Effects of mutations in a minibinder against ribosomal protein bL25

The target is large ribosomal subunit protein bL25 from Escherichia coli.

Target sequence: MFTINAEVRKEQGKGASRRLRAANKFPAIIYGGKEAPLAIELDHDKVMNMQAKAEFYSEVLTIVVDGKEIKVKAQDVQRHPYKPKLQHIDFVRA

Starting binder sequence: WRALLRRIAREMAASDDDFYPMSFRRMLGRWERLAADPGNAREAEAMAFDAYMLYEQWLELRRARQ

Predicted complex (target, then binder):
Amino acid sequence: MFTINAEVRKEQGKGASRRLRAANKFPAIIYGGKEAPLAIELDHDKVMNMQAKAEFYSEVLTIVVDGKEIKVKAQDVQRHPYKPKLQHIDFVRA
Amino acid sequence: WRALLRRIAREMAASDDDFYPMSFRRMLGRWERLAADPGNAREAEAMAFDAYMLYEQWLELRRARQ
């Protein structure tokens, strides 16, 4: 069972990206399920440790954002080509 | 959908923003893979609709910065 704490992304622009990465976070998107897409930010190291287990990609995950729980599956993962870093994850509502 | 979504992708890529344009580009790529096979028509349309909703959210966030 995986529970991921997330924050809704509210800032845009070049400086916002750099601040996010400096805080060791990365962006993700939740879509599907007849609801509007939701752009979020995730803690990089916590998610990296979770996704090291194969069950992360086969099980339904719970994302907690703004006090609400969203059931999702990992749809696609963008990784850094030369470093052990996550770039972006697509989640689809389950 | 193709011409519209590709035009949106160019508009978003021309901005200084990065997170919504990055997410949109991922969604467009998935849409293109789905749309290449007529058997995926329903899923492709749903993906296109979700991508368009993301674009409208991005437009709202940009207006809020005004």

All structures and effects on binding described here are inferred by computation, and none has been measured.

The first mutant combines D16T, R30S and D50S, and is predicted to be severely damaging relative to the starting design. Before the mutations, binder loop residue D16 grazes target G13 and K14, R30 in binder helix 2 rests against target Q75, and D50 in binder helix 3 hydrogen-bonds to the backbone of target G32. The mutant cannot be placed reliably on the target. The short serines may fail to reach these partners, but the separate effects are unresolved, and the starting design is kept.

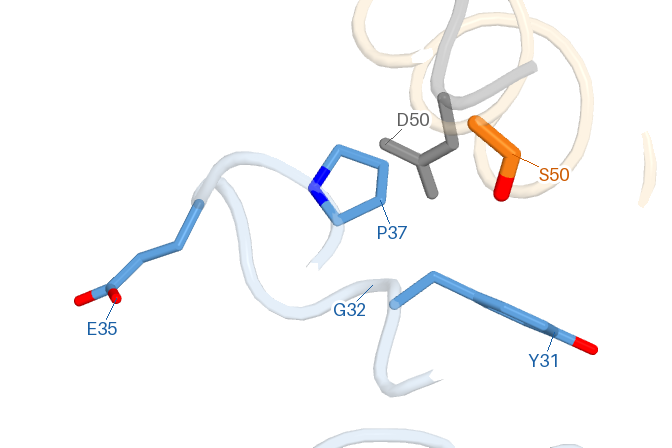
The D50S site, with the mutant laid onto the earlier design's pose, showing the old side chain in gray, the new one in orange and target Y31, G32, E35 and P37 in blue. These views use one predicted model apiece and draw its polar contacts as dashes; a bond that most other predictions lack is treated as absent in the text.

R26K with R30M is expected to reduce affinity. In the starting design, both arginines project from binder helix 2: R26 hydrogen-bonds to target Q78 and lies against target Q78 and H88, while R30 meets target Q75. No dependable binding arrangement emerges for the mutant. Lysine keeps the positive charge and methionine keeps a long side chain, so the loss may reflect a need for arginine's flat, hydrogen-bonding guanidinium group at one or both sites.

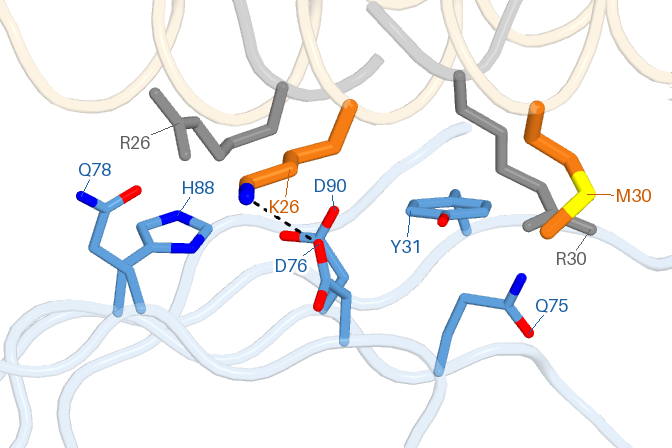
Binder mutations R26K and R30M beside target Y31, Q75, D76, Q78, H88 and D90.

The helix 3 combination L54F, Q57I and L61E is strongly disfavored by the calculation. Originally, binder L54 sits against target P37, binder Q57 hydrogen-bonds to the backbone of that proline, and binder L61 only brushes target K10. The mutant's position on the target is uncertain. Isoleucine cannot supply the glutamine's side-chain hydrogen bond, and phenylalanine may fit poorly beside the proline, so either could contribute.

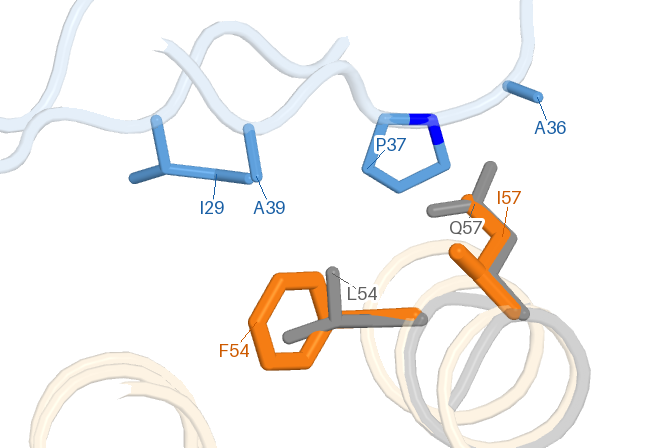
L54F and Q57I laid onto the earlier design's pose, with target I29, A36, P37 and A39.

D50S alone is expected to reduce affinity sharply. The binder aspartate's hydrogen bond to the backbone of target G32 appears to matter in the starting design, since the serine mutant has no well-defined bound position. A shorter, uncharged side chain may be unable to hold this target loop in the same way. This mutation could account for the first mutant's result, although that does not show D16T or R30S to be harmless.

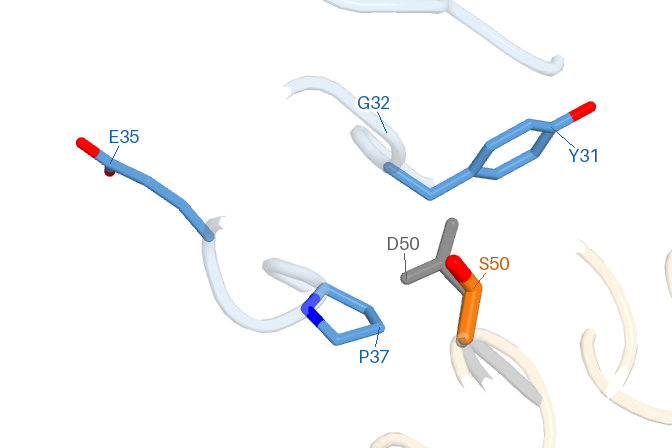
D50S superimposed on the earlier design's pose, near target Y31, G32, E35 and P37.

F19D together with Y20Q is predicted to be highly damaging. Binder F19, in the loop before helix 2, nestles among target R9, S17, L20 and P27, and binder Y20 at the start of that helix contacts target A39. The calculation finds no convincing placement once both rings are gone. A likely explanation is that the polar replacements give up nonpolar packing, with aspartate also bringing a charge into a partly hydrophobic site.

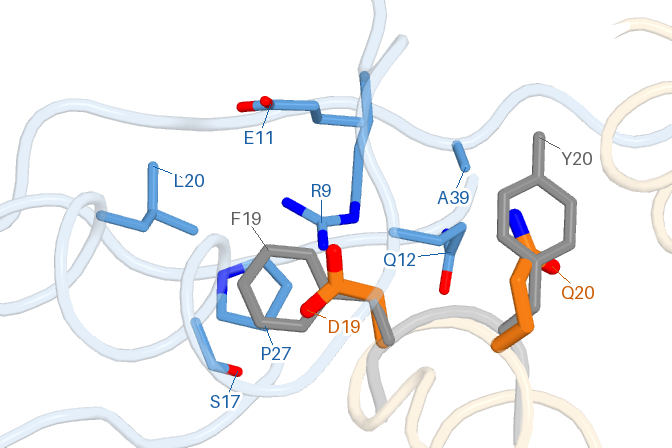
F19D and Y20Q laid onto the earlier design's pose, among target R9, E11, Q12, S17, L20, P27 and A39.

M22P, near the beginning of binder helix 2, is disfavored by the calculation. The methionine lies against target H88 in the starting design, whereas the proline mutant cannot be positioned with confidence. Proline is often accommodated in the first turn of a helix, so losing the histidine contact may matter more here than any backbone strain. The starting sequence remains the best design so far.

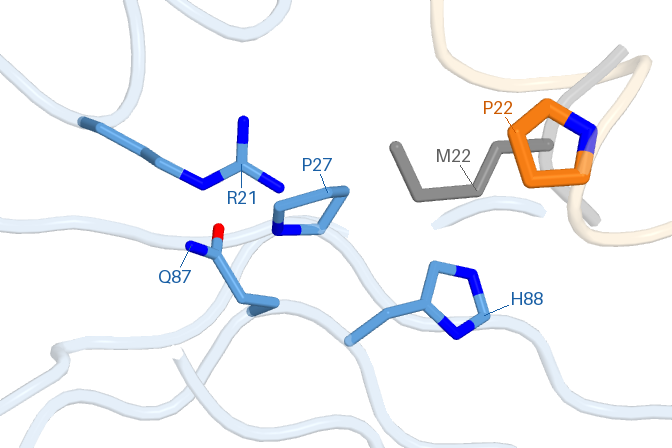
Binder mutation M22P with target R21, P27, Q87 and H88.

For L54M, the expected result is a large reduction in affinity. The binder leucine contacts target P37, and with methionine in its place the complex is no longer modelled reliably. Both side chains are hydrophobic and similar in size, which suggests that this site depends on leucine's branched shape and is poorly served by a more flexible, unbranched chain.

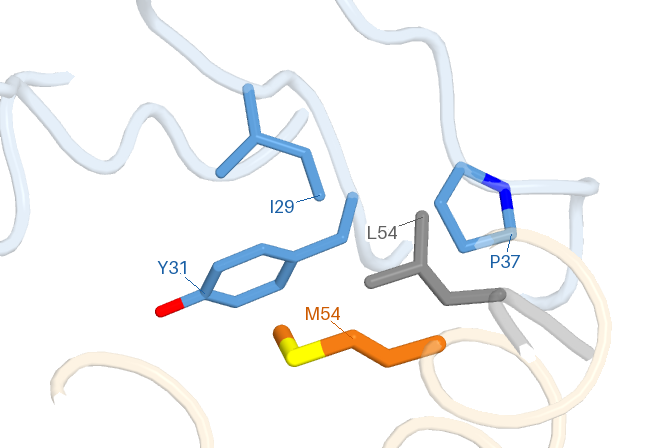
Binder mutation L54M next to target I29, Y31 and P37.

E56Q, in binder helix 3, is predicted to be advantageous. Neither the glutamate nor the glutamine makes a persistent contact with the target, so the contacts do not explain the gain. The mutation removes a negative charge at almost constant size and could act indirectly. It is carried forward, making this mutant the best design so far.

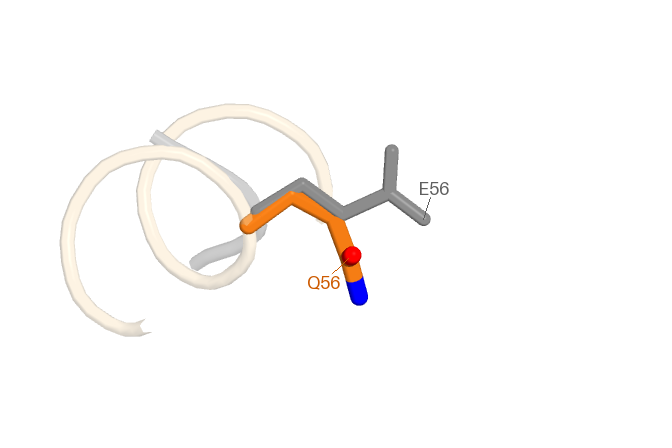
Binder mutation E56Q, with no target residue close enough to be drawn.

Adding S23V, M47L and E60S is expected to enhance affinity. In binder helix 2, S23 touches target I29 and hydrogen-bonds to target H88; valine gives up that bond but keeps the isoleucine contact. In binder helix 3, M47 rests on target Y31, which the leucine only skims, and position 60 has no lasting target contact before or after.

Elsewhere, binder F19 gains packing against target A28, I29 and H88, while binder D17 and Y20 lose contact with target Q12 and binder D18 loses its hydrogen bond to target S17. A better nonpolar fit around target I29 may outweigh these losses, although no single mutation can be credited. All three are retained in the best design so far.

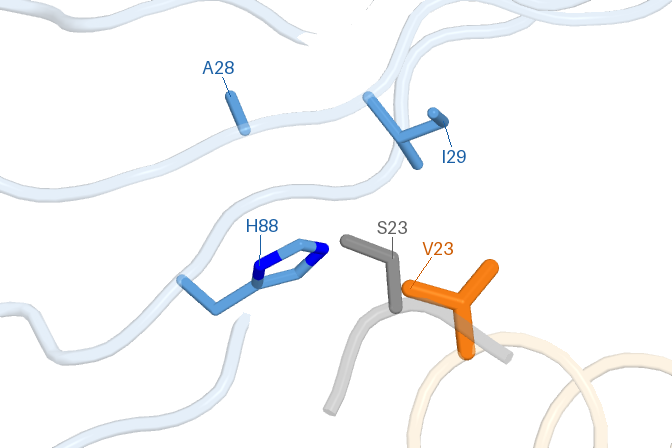
Binder mutation S23V beside target A28, I29 and H88.

On this background, L54Q is predicted to be severely damaging. Binder L54 now lies against both I29 and P37 of the target, and the glutamine mutant has no trustworthy placement. A polar amide is probably costly to bury against these nonpolar side chains, which offer it no hydrogen-bonding partner.

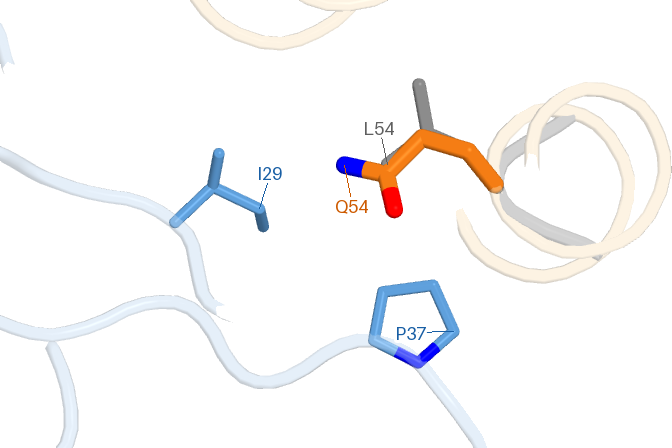
L54Q overlaid on the earlier design's pose, with target I29 and P37.

Pairing L54F with L61A gives a mutant that the calculation strongly disfavors. The phenylalanine still contacts target I29 and P37, but alanine loses the contact that binder L61 makes with target Q12. Binder F19 separates from target I29, and binder R26 loses its packing against target Q78 and its hydrogen bond to target H88. New contacts from binder D18, Y20 and M22 to target S17, Q12 and H88, respectively, apparently do not compensate. The larger ring may shift the binder, although its effect cannot be separated from that of L61A.

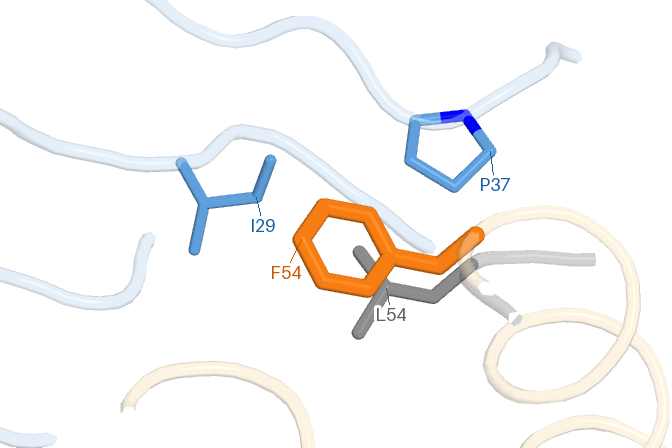
Binder mutation L54F alongside target I29 and P37.

F49R is predicted to be tolerated, with essentially no change from the best design so far. This helix 3 position makes no sustained target contact as either phenylalanine or arginine, which may be why such a large chemical change matters so little. Binder L47 gains packing against target Y31 without a clear benefit, and the mutation is not carried forward.

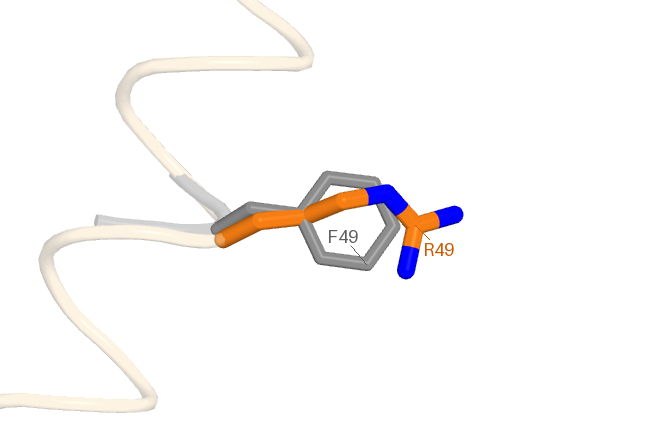
Binder mutation F49R, with no target residue within drawing distance.

M22P and D50S, introduced together, are favored by the calculation. In the design they modify, binder M22 already has no regular target contact, and proline makes none either. Binder D50 only grazes target Y31, G32 and K34, and serine keeps light contact with the first two. Binder R26 gains packing against target D76.

Each mutation alone is disfavored in the starting design, where binder M22 contacts target H88 and binder D50 hydrogen-bonds to target G32. Those interactions are absent here, so the substitutions may have little left to disrupt, though the pair could also act jointly. The source of the gain is uncertain, but both mutations enter the best design so far.

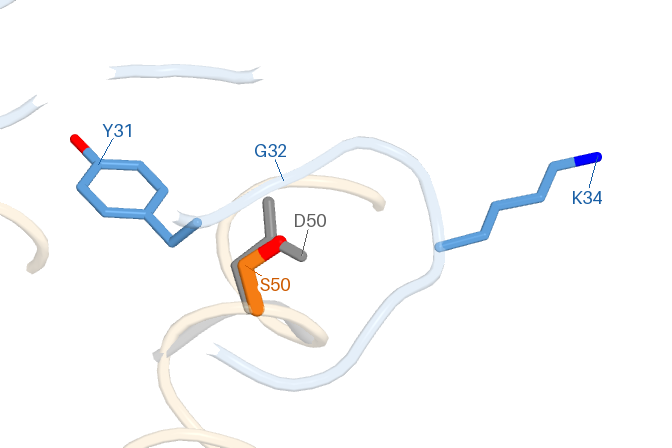
Binder mutation D50S near target Y31, G32 and K34.

The mutant carrying F19V, L61E and R65V is expected to reduce affinity greatly. Binder F19 spans target R9, P27, A28, I29, A39 and H88, whereas valine contacts only target G13. In binder helix 3, L61E weakens the contact with target Q12, and R65V removes a hydrogen bond to that residue's backbone. Binder Q57 also loses its bond to the backbone of target P37, although binder D18 gains contact with target K14 and binder R26 gains a hydrogen bond to target Q78. Vacating the aromatic site is a plausible cause, but the helix 3 mutations may share responsibility.

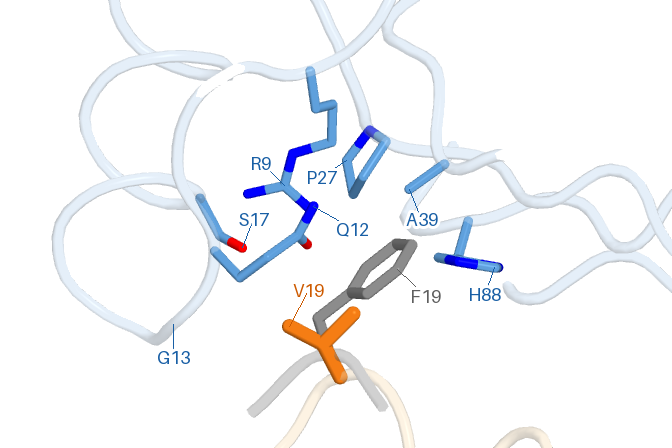
Binder mutation F19V among target R9, Q12, G13, S17, P27, A39 and H88.

With L54A and R65P, the predicted effect is highly damaging. Alanine loses the leucine's contact with target I29 and scarcely reaches target P37, while proline removes the hydrogen bond from binder R65 to the backbone of target Q12. Binder F19 also parts from target R9. Binder D16 gains a salt bridge to target K14, and binder L47 and S50 settle against target Y31, but these additions seem insufficient. The result fits a need for leucine at position 54 without isolating it.

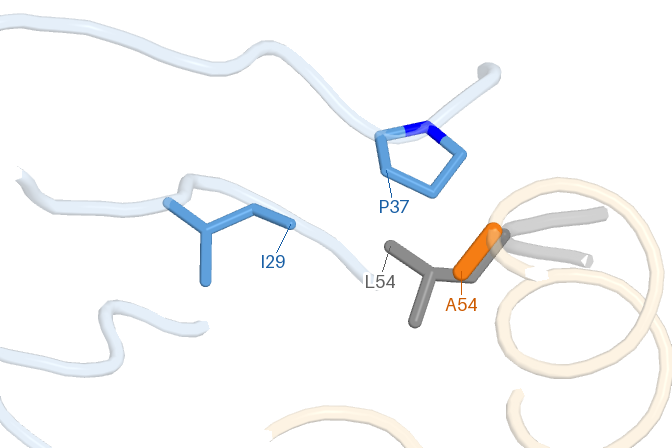
Binder mutation L54A with target I29 and P37.

R26T, R30H and S50Y in combination are heavily disfavored by the calculation. In the best design so far, binder R26 lies against target D76 and Q78, hydrogen-bonds to target H88 and forms a salt bridge with target D90. Binder R30 contacts and hydrogen-bonds to target Q75, and binder S50 lightly touches target Y31 and G32. No reliable complex is obtained for the mutant. Threonine and histidine probably lack the reach and charge to maintain this polar network, and tyrosine may crowd the target loop.

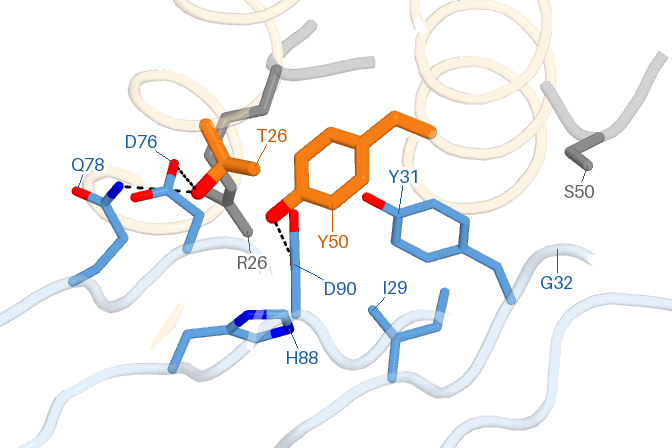
Binder mutations R26T and S50Y with target I29, Y31, G32, D76, Q78, H88 and D90.

The best design overall carries M22P, S23V, M47L, D50S, E56Q and E60S. The calculation strongly favors it over the starting design and models its interface with confidence.

Final binder sequence: WRALLRRIAREMAASDDDFYPPVFRRMLGRWERLAADPGNAREAEALAFSAYMLYQQWLSLRRARQ

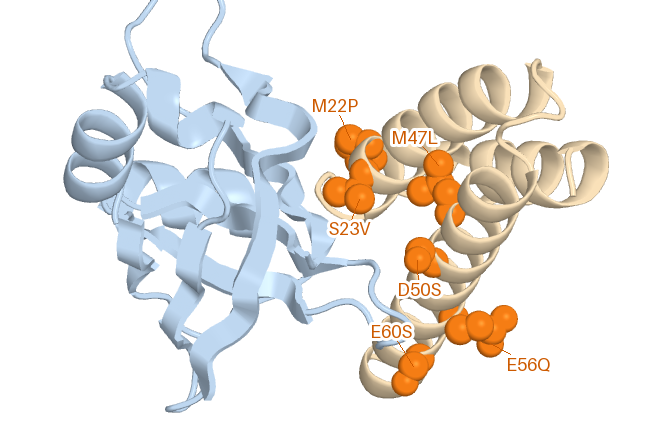
The whole final complex, with the target in pale blue, the binder in pale orange and side chains that differ from the start as orange spheres.

For this target, the predictions favor a closely fitted hydrophobic center. It consists of an aromatic ring at binder position 19 against target R9, P27 to I29, A39 and H88, a small nonpolar residue such as valine at binder position 23 against target I29, and leucine at binder position 54 against target I29 and P37. The evidence is most direct for leucine, since methionine and glutamine are each strongly disfavored alone; the other preferences rest on combined mutations. Binder M27 adds packing against target Y31, as does binder M53 against target K34 and E35, but neither methionine is varied.

Around this center, the predictions favor keeping long polar side chains: binder R26 facing target D76, Q78, H88 and D90, binder R30 facing target Q75, and binder Q57 and R65 reaching the target backbone at P37 and Q12. Binder L61 and D16 complete the edge against target Q12 and K14. The changes to avoid, by the same predictions, are shrinking or charging binder F19, altering the shape or polarity of binder L54, and replacing the interface arginines. Proline at binder position 22 and serine at position 50 are favored only as a pair in the later background, so a mutation disfavored in one design can be worth revisiting once the surrounding contacts have changed.